The target is a blue (type 1) copper domain-containing protein from Bacteroidota.

Target sequence: MLNVWVWGLFLPLIFRGYNPGTESKAPKIYTVEIREMKFVPAEIRVNKGDTIVWVNRDMVAHNVTEEKSKAWASPLLPVGKSWKMVASKNSAYFCSLHPVMKGRIAVQ

Starting nanobody, numbered sequentially along the chain: QVQLQESGGGLVQAGGSLRLSCAASGNLSGIVATGWYRQAPGKEREFVAGIKSDGTTNYADSVKGRFTISRDNAKNTVYLQMNSLKPEDTAVYYCAVNQLLDRRIDYYDYYWGQGTQVTVSS

This is the structural model for those sequences.
């Protein structure tokens, strides 16, 4: 009397809860290089909560500054120095020392 | 604009030394920095050492204490002294110049030499 109905209820629960056992507990870390007066890659696609690290591999100092409202900015980054930030929303950014240098974060 | 010629590469045993030269000619005005990059097979080109027009030097962490950049303004030549060479230093070494071309819009560009091969054998 209850066998088919109870069996059907357990199937959705089993598929929903117990097969993907390989969740990552750490956010992903992405690197943007600053080199040759460019951000490389110029656009990076990340998930909300991922970490972005900018590494200055150029022979002059740079920074990373949010373009629209200046909501965030790195300190000055001398050669070889890095700065990191947690991604929260789509952002356009630039180097305020070299304004033609543009980059973009796309949060998916 | 500026033309760059590297020389001084070659084959050397691990622990050995080489001195690279980068001679600059053409329009030398507006040079902000001169330096060395290198590219190993299958890798991206990476910064090695630089010297700014004010004489300030900078080095990649992987070469600090082993490599020294210097400049002879009379010869328009920048040198890279490479000591204690390791097999992982094997690469094509490129001289590069960062040059300010238009101050009104902060326009900078890079000019590159043809490259010189450095091979470090064990």

All structures and effects described here are computed rather than measured, and come from comparing predicted interfaces.

If Y108→N + Y110→F is tested, it is expected to come out behind the starting design. Both tyrosines belong to the binder's CDR3. Y108 rests against the target's M37 and H98, while Y110 covers the target's E36, M37 and M59 and hydrogen-bonds to its D58. The pair removes one ring and one hydroxyl, and no reliable binding arrangement emerges, though neither loss can be blamed separately.

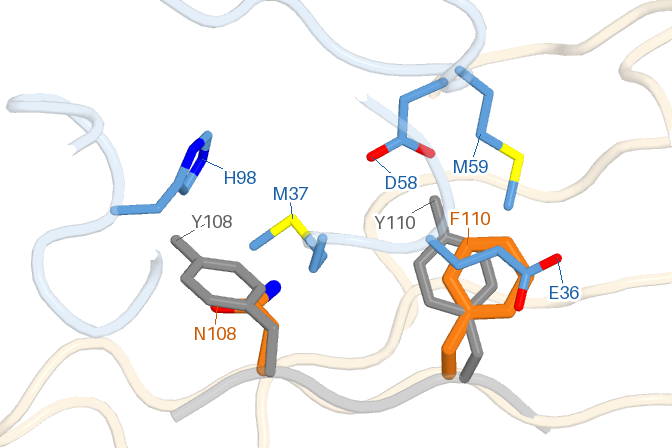
Y108→N + Y110→F is overlaid on the earlier pose, with old side chains gray, new ones orange and target residues E36, M37, D58, M59 and H98 blue. Only one of the repeated predictions is pictured each time, with dashes for its possible hydrogen bonds; the text follows the consensus of the predictions, so the two can differ.

With A96→P, predicted binding goes down. The alanine, at the base of CDR3, only grazes the target's M59, yet the proline variant has no dependable pose. So small a contact hardly explains this, and proline may instead distort the backbone leading into the loop.

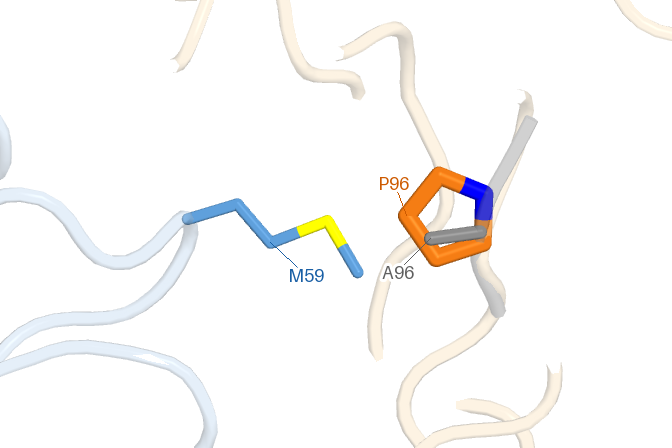
A96→P is shown beside target M59.

Modeling suggests that, upon K52→D, the binder retains its affinity. The CDR2 lysine brushes the target's M59, and the aspartate makes no lasting contact. Charge seems to matter little here, and the starting design stays in place.

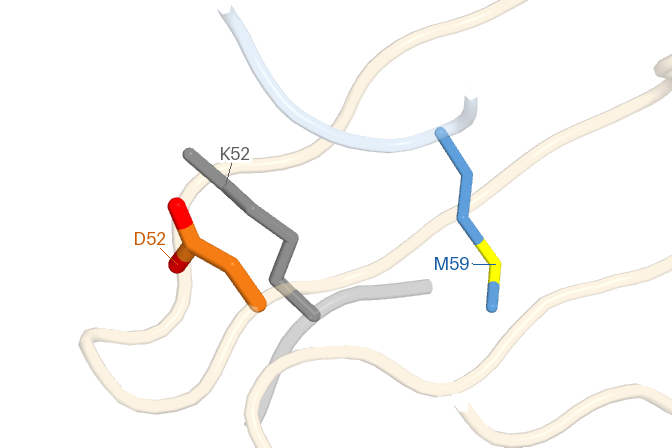
K52→D is shown near target M59.

The binder bearing Y108→D is predicted to underperform the best design so far. Without the ring that lies against the target's M37 and H98, its placement becomes uncertain. A short, charged side chain is probably a poor substitute on a surface of methionine and histidine.

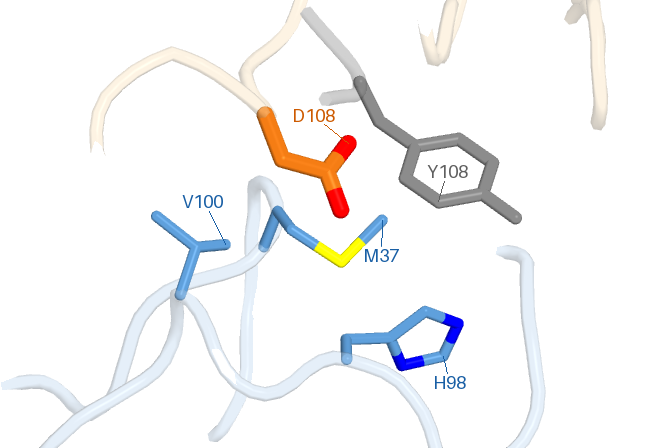
Y108→D is shown with target M37, H98 and V100.

Once A96→I + Y110→L is introduced, the design is expected to become a weaker binder. Isoleucine adds bulk near the target's M59, and leucine cannot make the tyrosine's hydrogen bond to target D58. Either change could account for the failure to dock convincingly.

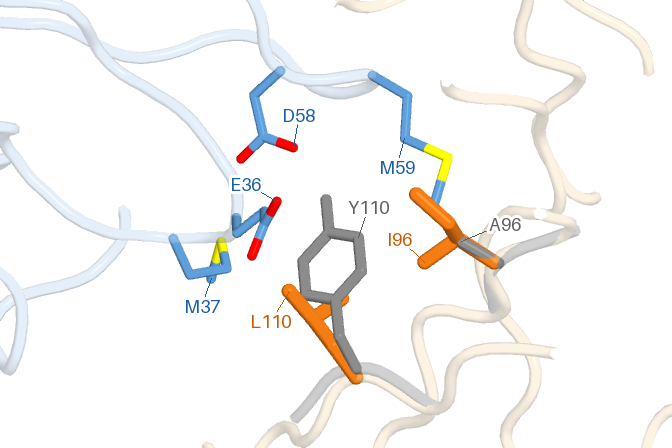
A96→I + Y110→L is overlaid on the earlier pose, with target E36, M37, D58 and M59.

If I105→F is tested, it should come out level with the best design so far, according to the prediction. Both side chains at this CDR3 position merely skim the target's V100, so the ring apparently finds little extra surface to cover. The binder's Y110 also loses its contact with target M37, without evident cost. The isoleucine is kept.

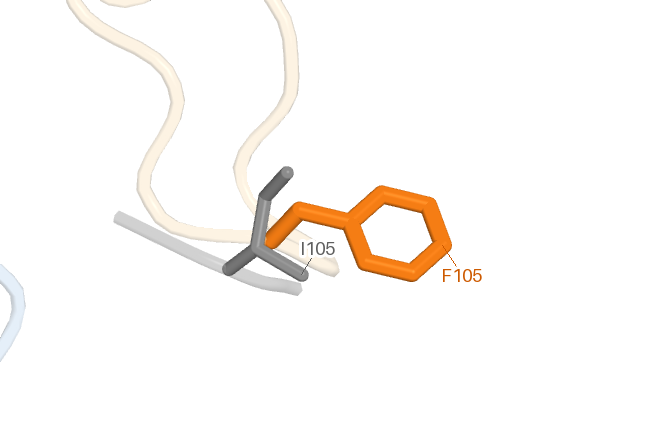
I105→F is shown with the old binder laid onto the new pose and no target residue close enough to be drawn.

For D106→Y + Y110→R, computed binding falls. The CDR3 aspartate lies at the fringe of the target's P99 and V100, whereas Y110 is thoroughly engaged around the target's D58. With both replaced, no trustworthy complex forms, and this pair alone cannot show which mutation is responsible.

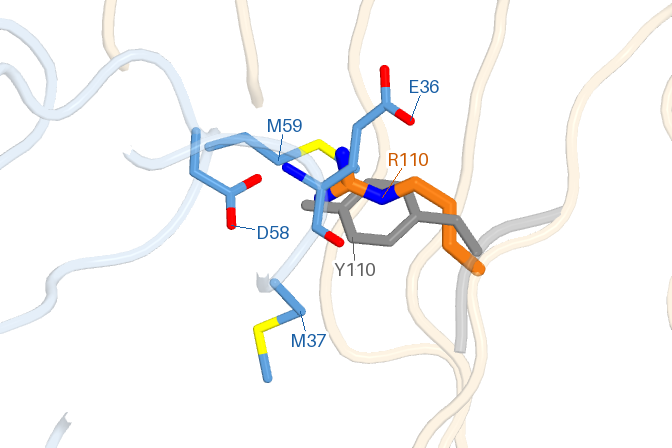
Y110→R is overlaid on the earlier pose, with target E36, M37, D58 and M59.

Modeling suggests that, upon Y110→R alone, the binder loses affinity. The pose is again unresolved, so this mutation is sufficient for a loss. Arginine might seem a natural partner for the target's E36 and D58, but the site also includes M37 and M59. It probably favors a flat ring that can cover the methionines while offering a hydrogen bond.

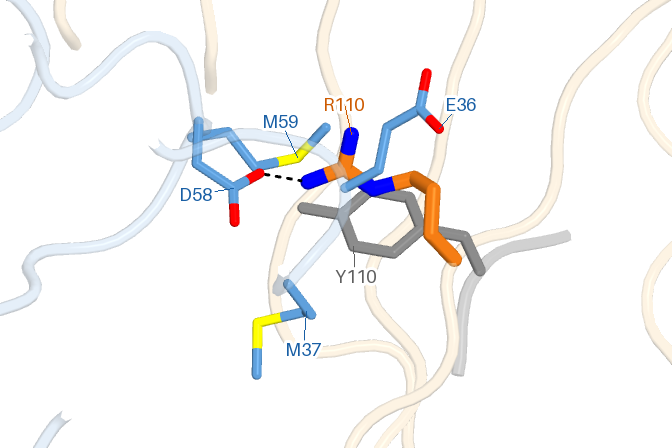
Y110→R is shown among target E36, M37, D58 and M59.

The binder bearing G35→V + Y108→W is predicted to fare worse than the best design so far. Valine adds a side chain where the CDR1 glycine just reaches the target's M59, and tryptophan enlarges the ring facing target M37 and H98. Crowding at either site could explain why the binder finds no settled position.

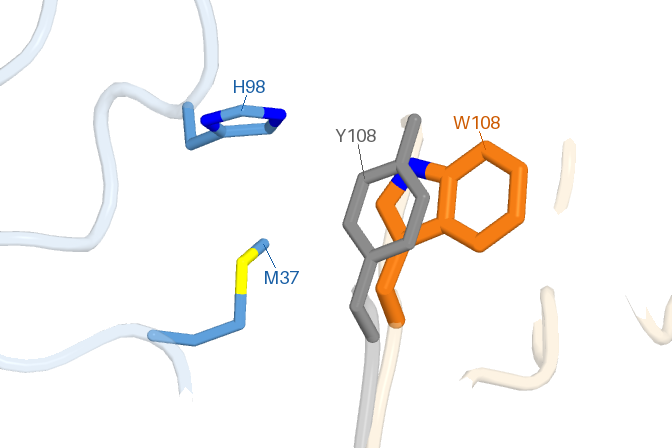
Y108→W is overlaid on the earlier pose, with target M37 and H98.

Once A33→S + I105→E is introduced, the modeled binder becomes weaker. A33, in CDR1, sits against the target's M59, and I105 lightly meets its V100. Both mutations put polar groups beside nonpolar side chains, a plausible reason for the doubtful pose, although their effects cannot be separated.

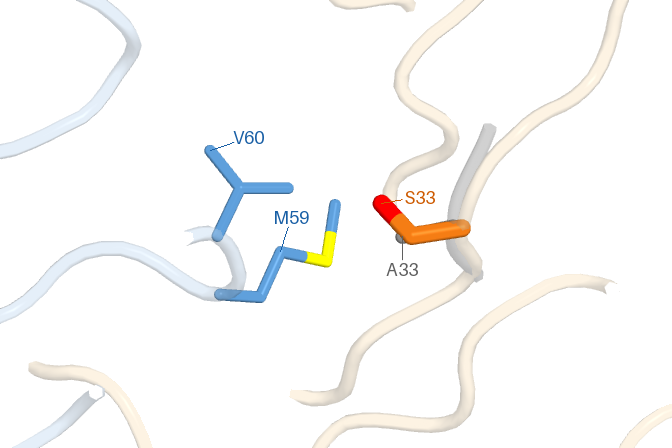
A33→S is overlaid on the earlier pose, with target M59 and V60.

If D106→Q + Y110→W is tested, it is expected to trail the best design so far. Glutamine removes a charge near the target's P99 and V100. Tryptophan keeps an aromatic ring at binder position 110, but its size and hydrogen-bond geometry may not suit the space by target D58. No clear binding mode remains, and either mutation could be the cause.

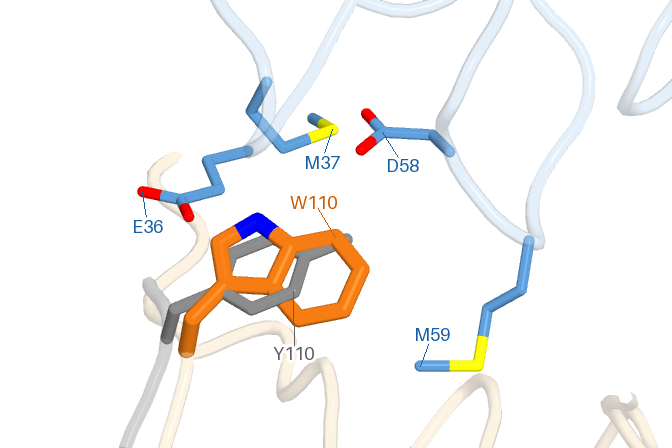
Y110→W is shown with target E36, M37, D58 and M59.

With A33→G + Y110→E, predicted binding drops. Glycine removes the methyl group that meets the target's M59, while glutamate trades the tyrosine ring for a negative charge beside target E36 and D58. Lost packing and repulsion may both contribute to the unreliable docking.

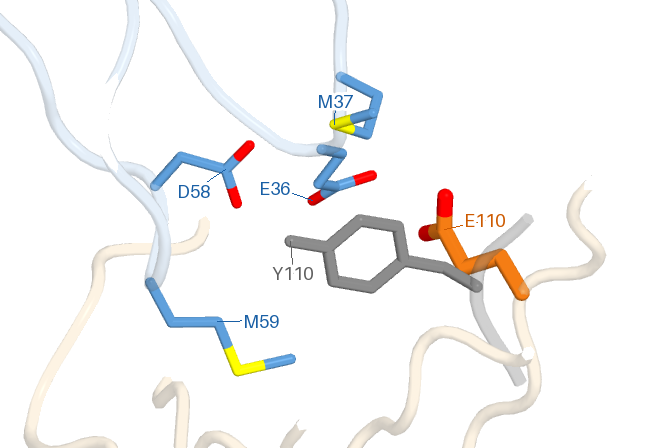
Y110→E is overlaid on the earlier pose, with target E36, M37, D58 and M59.

Modeling suggests that, upon D106→R, the binder gains a great deal of affinity. Where the aspartate hardly reaches the target's P99 and V100, arginine lies against P99 and hydrogen-bonds to the backbone of target S96. The binder's neighboring Y107 also comes to rest on target V100. Arginine's length probably lets it cover the proline while its tip donates to a backbone carbonyl, which a charged aspartate cannot do. This variant becomes the best design so far.

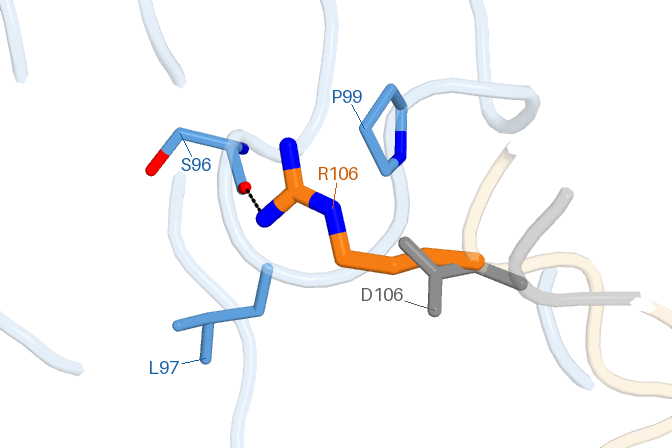
D106→R is shown with target S96, L97 and P99.

The binder bearing T34→R + N98→R is predicted to fall far short of the best design so far. T34 in CDR1 is in marginal contact with the target's M59, as is N98 in CDR3 with target M37, M59 and V60. Two long, charged side chains may be hard to accommodate around this nonpolar patch, and the complex loses its defined arrangement.

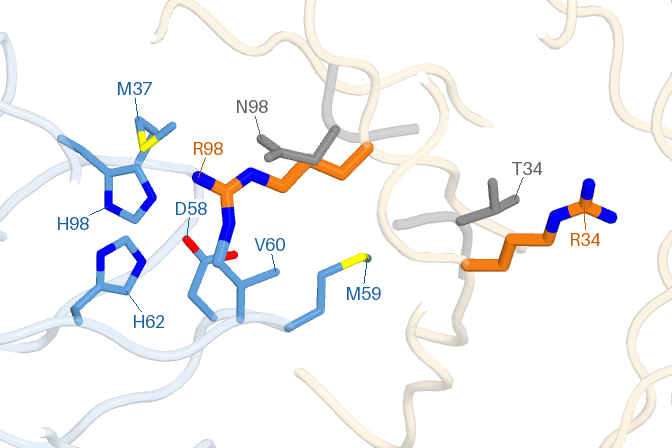
T34→R + N98→R is shown with target M37, D58, M59, V60, H62 and H98.

Once K52→L is introduced, the design is expected to become a tighter binder. Leucine keeps the lysine's light contact with the target's M59 and adds another with V60. Aspartate was neutral here in the starting design, so the benefit probably comes from nonpolar character rather than simply from losing the positive charge. The contacts are slight and may not explain the whole gain. L52 is carried forward with R106.

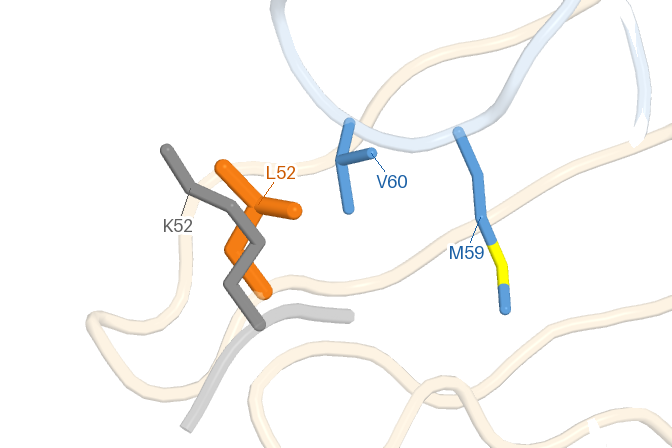
K52→L is shown beside target M59 and V60.

If N98→F + Y110→E is tested, it is predicted to come out far behind the best design so far. Phenylalanine brings bulk to the target's M37, M59 and V60, while glutamate again removes the ring and hydrogen bond that engage target D58. No credible pose results. Y110→E has now appeared in two losing pairs, which makes it a suspect without clearing N98→F.

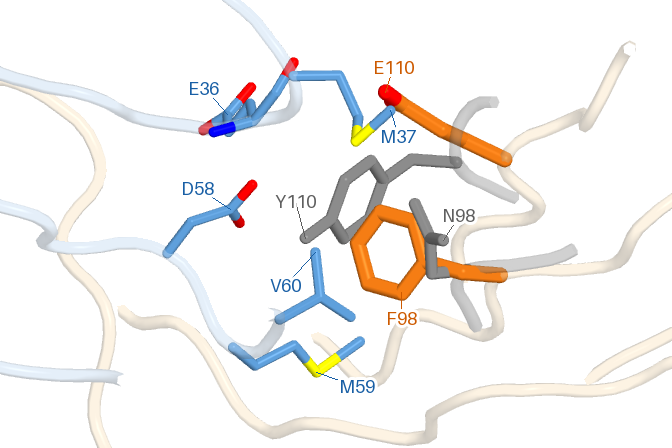
N98→F + Y110→E is overlaid on the earlier pose, with target E36, M37, D58, M59 and V60.

For T34→M + N58→P, computed binding goes up. Methionine grazes the target's M59 much as threonine does, and the CDR2 proline takes over the asparagine's contact with target V79. The binder's E44 loses its salt bridge to target R35. These contacts do not explain the improvement. Proline may suit the valine or stiffen the loop, but neither mutation can be credited alone. Both are kept.

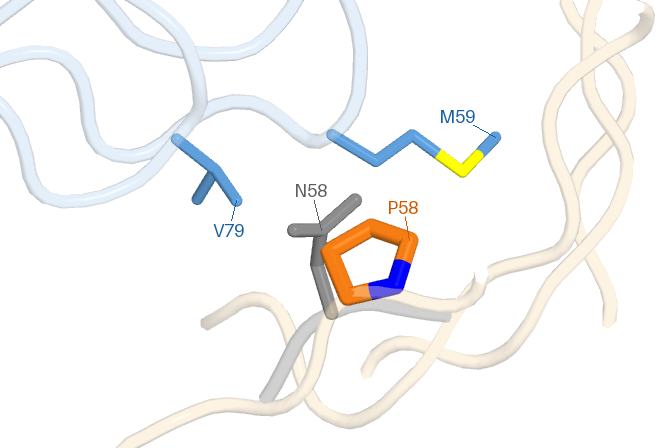
N58→P is shown with target M59 and V79.

The best design overall carries T34→M + K52→L + N58→P + D106→R. It has a confidently modeled interface and is predicted to bind far better than the starting nanobody.

Final sequence: QVQLQESGGGLVQAGGSLRLSCAASGNLSGIVAMGWYRQAPGKEREFVAGILSDGTTPYADSVKGRFTISRDNAKNTVYLQMNSLKPEDTAVYYCAVNQLLDRRIRYYDYYWGQGTQVTVSS

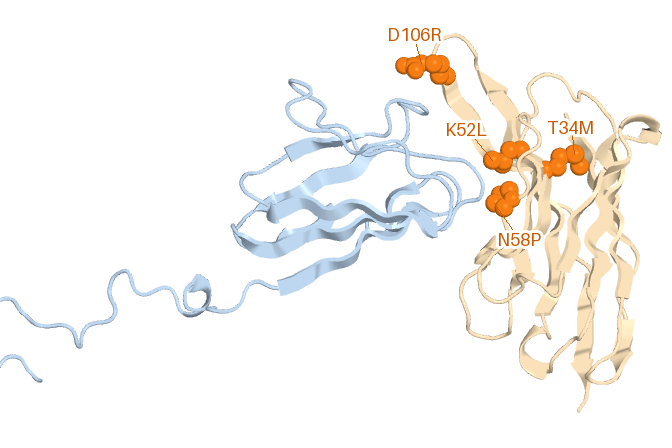
The whole final complex is shown with the target pale blue, the binder pale orange and the side chains that differ from the start as orange spheres.

The predictions favor a binder that surrounds the target's M59 with nonpolar and aromatic surface while hydrogen-bonding to the adjacent D58. On the binder, A33, Y37, F47 and Y110 enclose the methionine, and the two tyrosines supply the hydrogen bonds. Nearby, binder L52 and N98 meet target V60, and P58 and F47 meet target V79. The binder's framework residues E44, R45 and W112 engage target R35 and E36, with a salt bridge from R45 to E36. The framework contacts persist in the final design, but their side chains were never varied.

Along the target's loop from S96 to V100, the predictions favor arginine at binder position 106, reaching the backbone and covering the proline. They also favor keeping Y108 against target H98, with I105 and Y107 beside target V100. At binder position 52, leucine does better than a charged side chain.

The clearest things to avoid are arginine at binder position 110, aspartate at 108 and proline at 96, each unfavorable by itself. Every variant that replaces Y108 or Y110 is predicted to bind worse, even when the replacement is aromatic, though most carry a second mutation. Changing A33 or enlarging G35, A96 or N98 also calls for caution, on evidence that comes mostly from pairs. The modeled gains come from leaving the central tyrosines intact and adjusting the residues around them.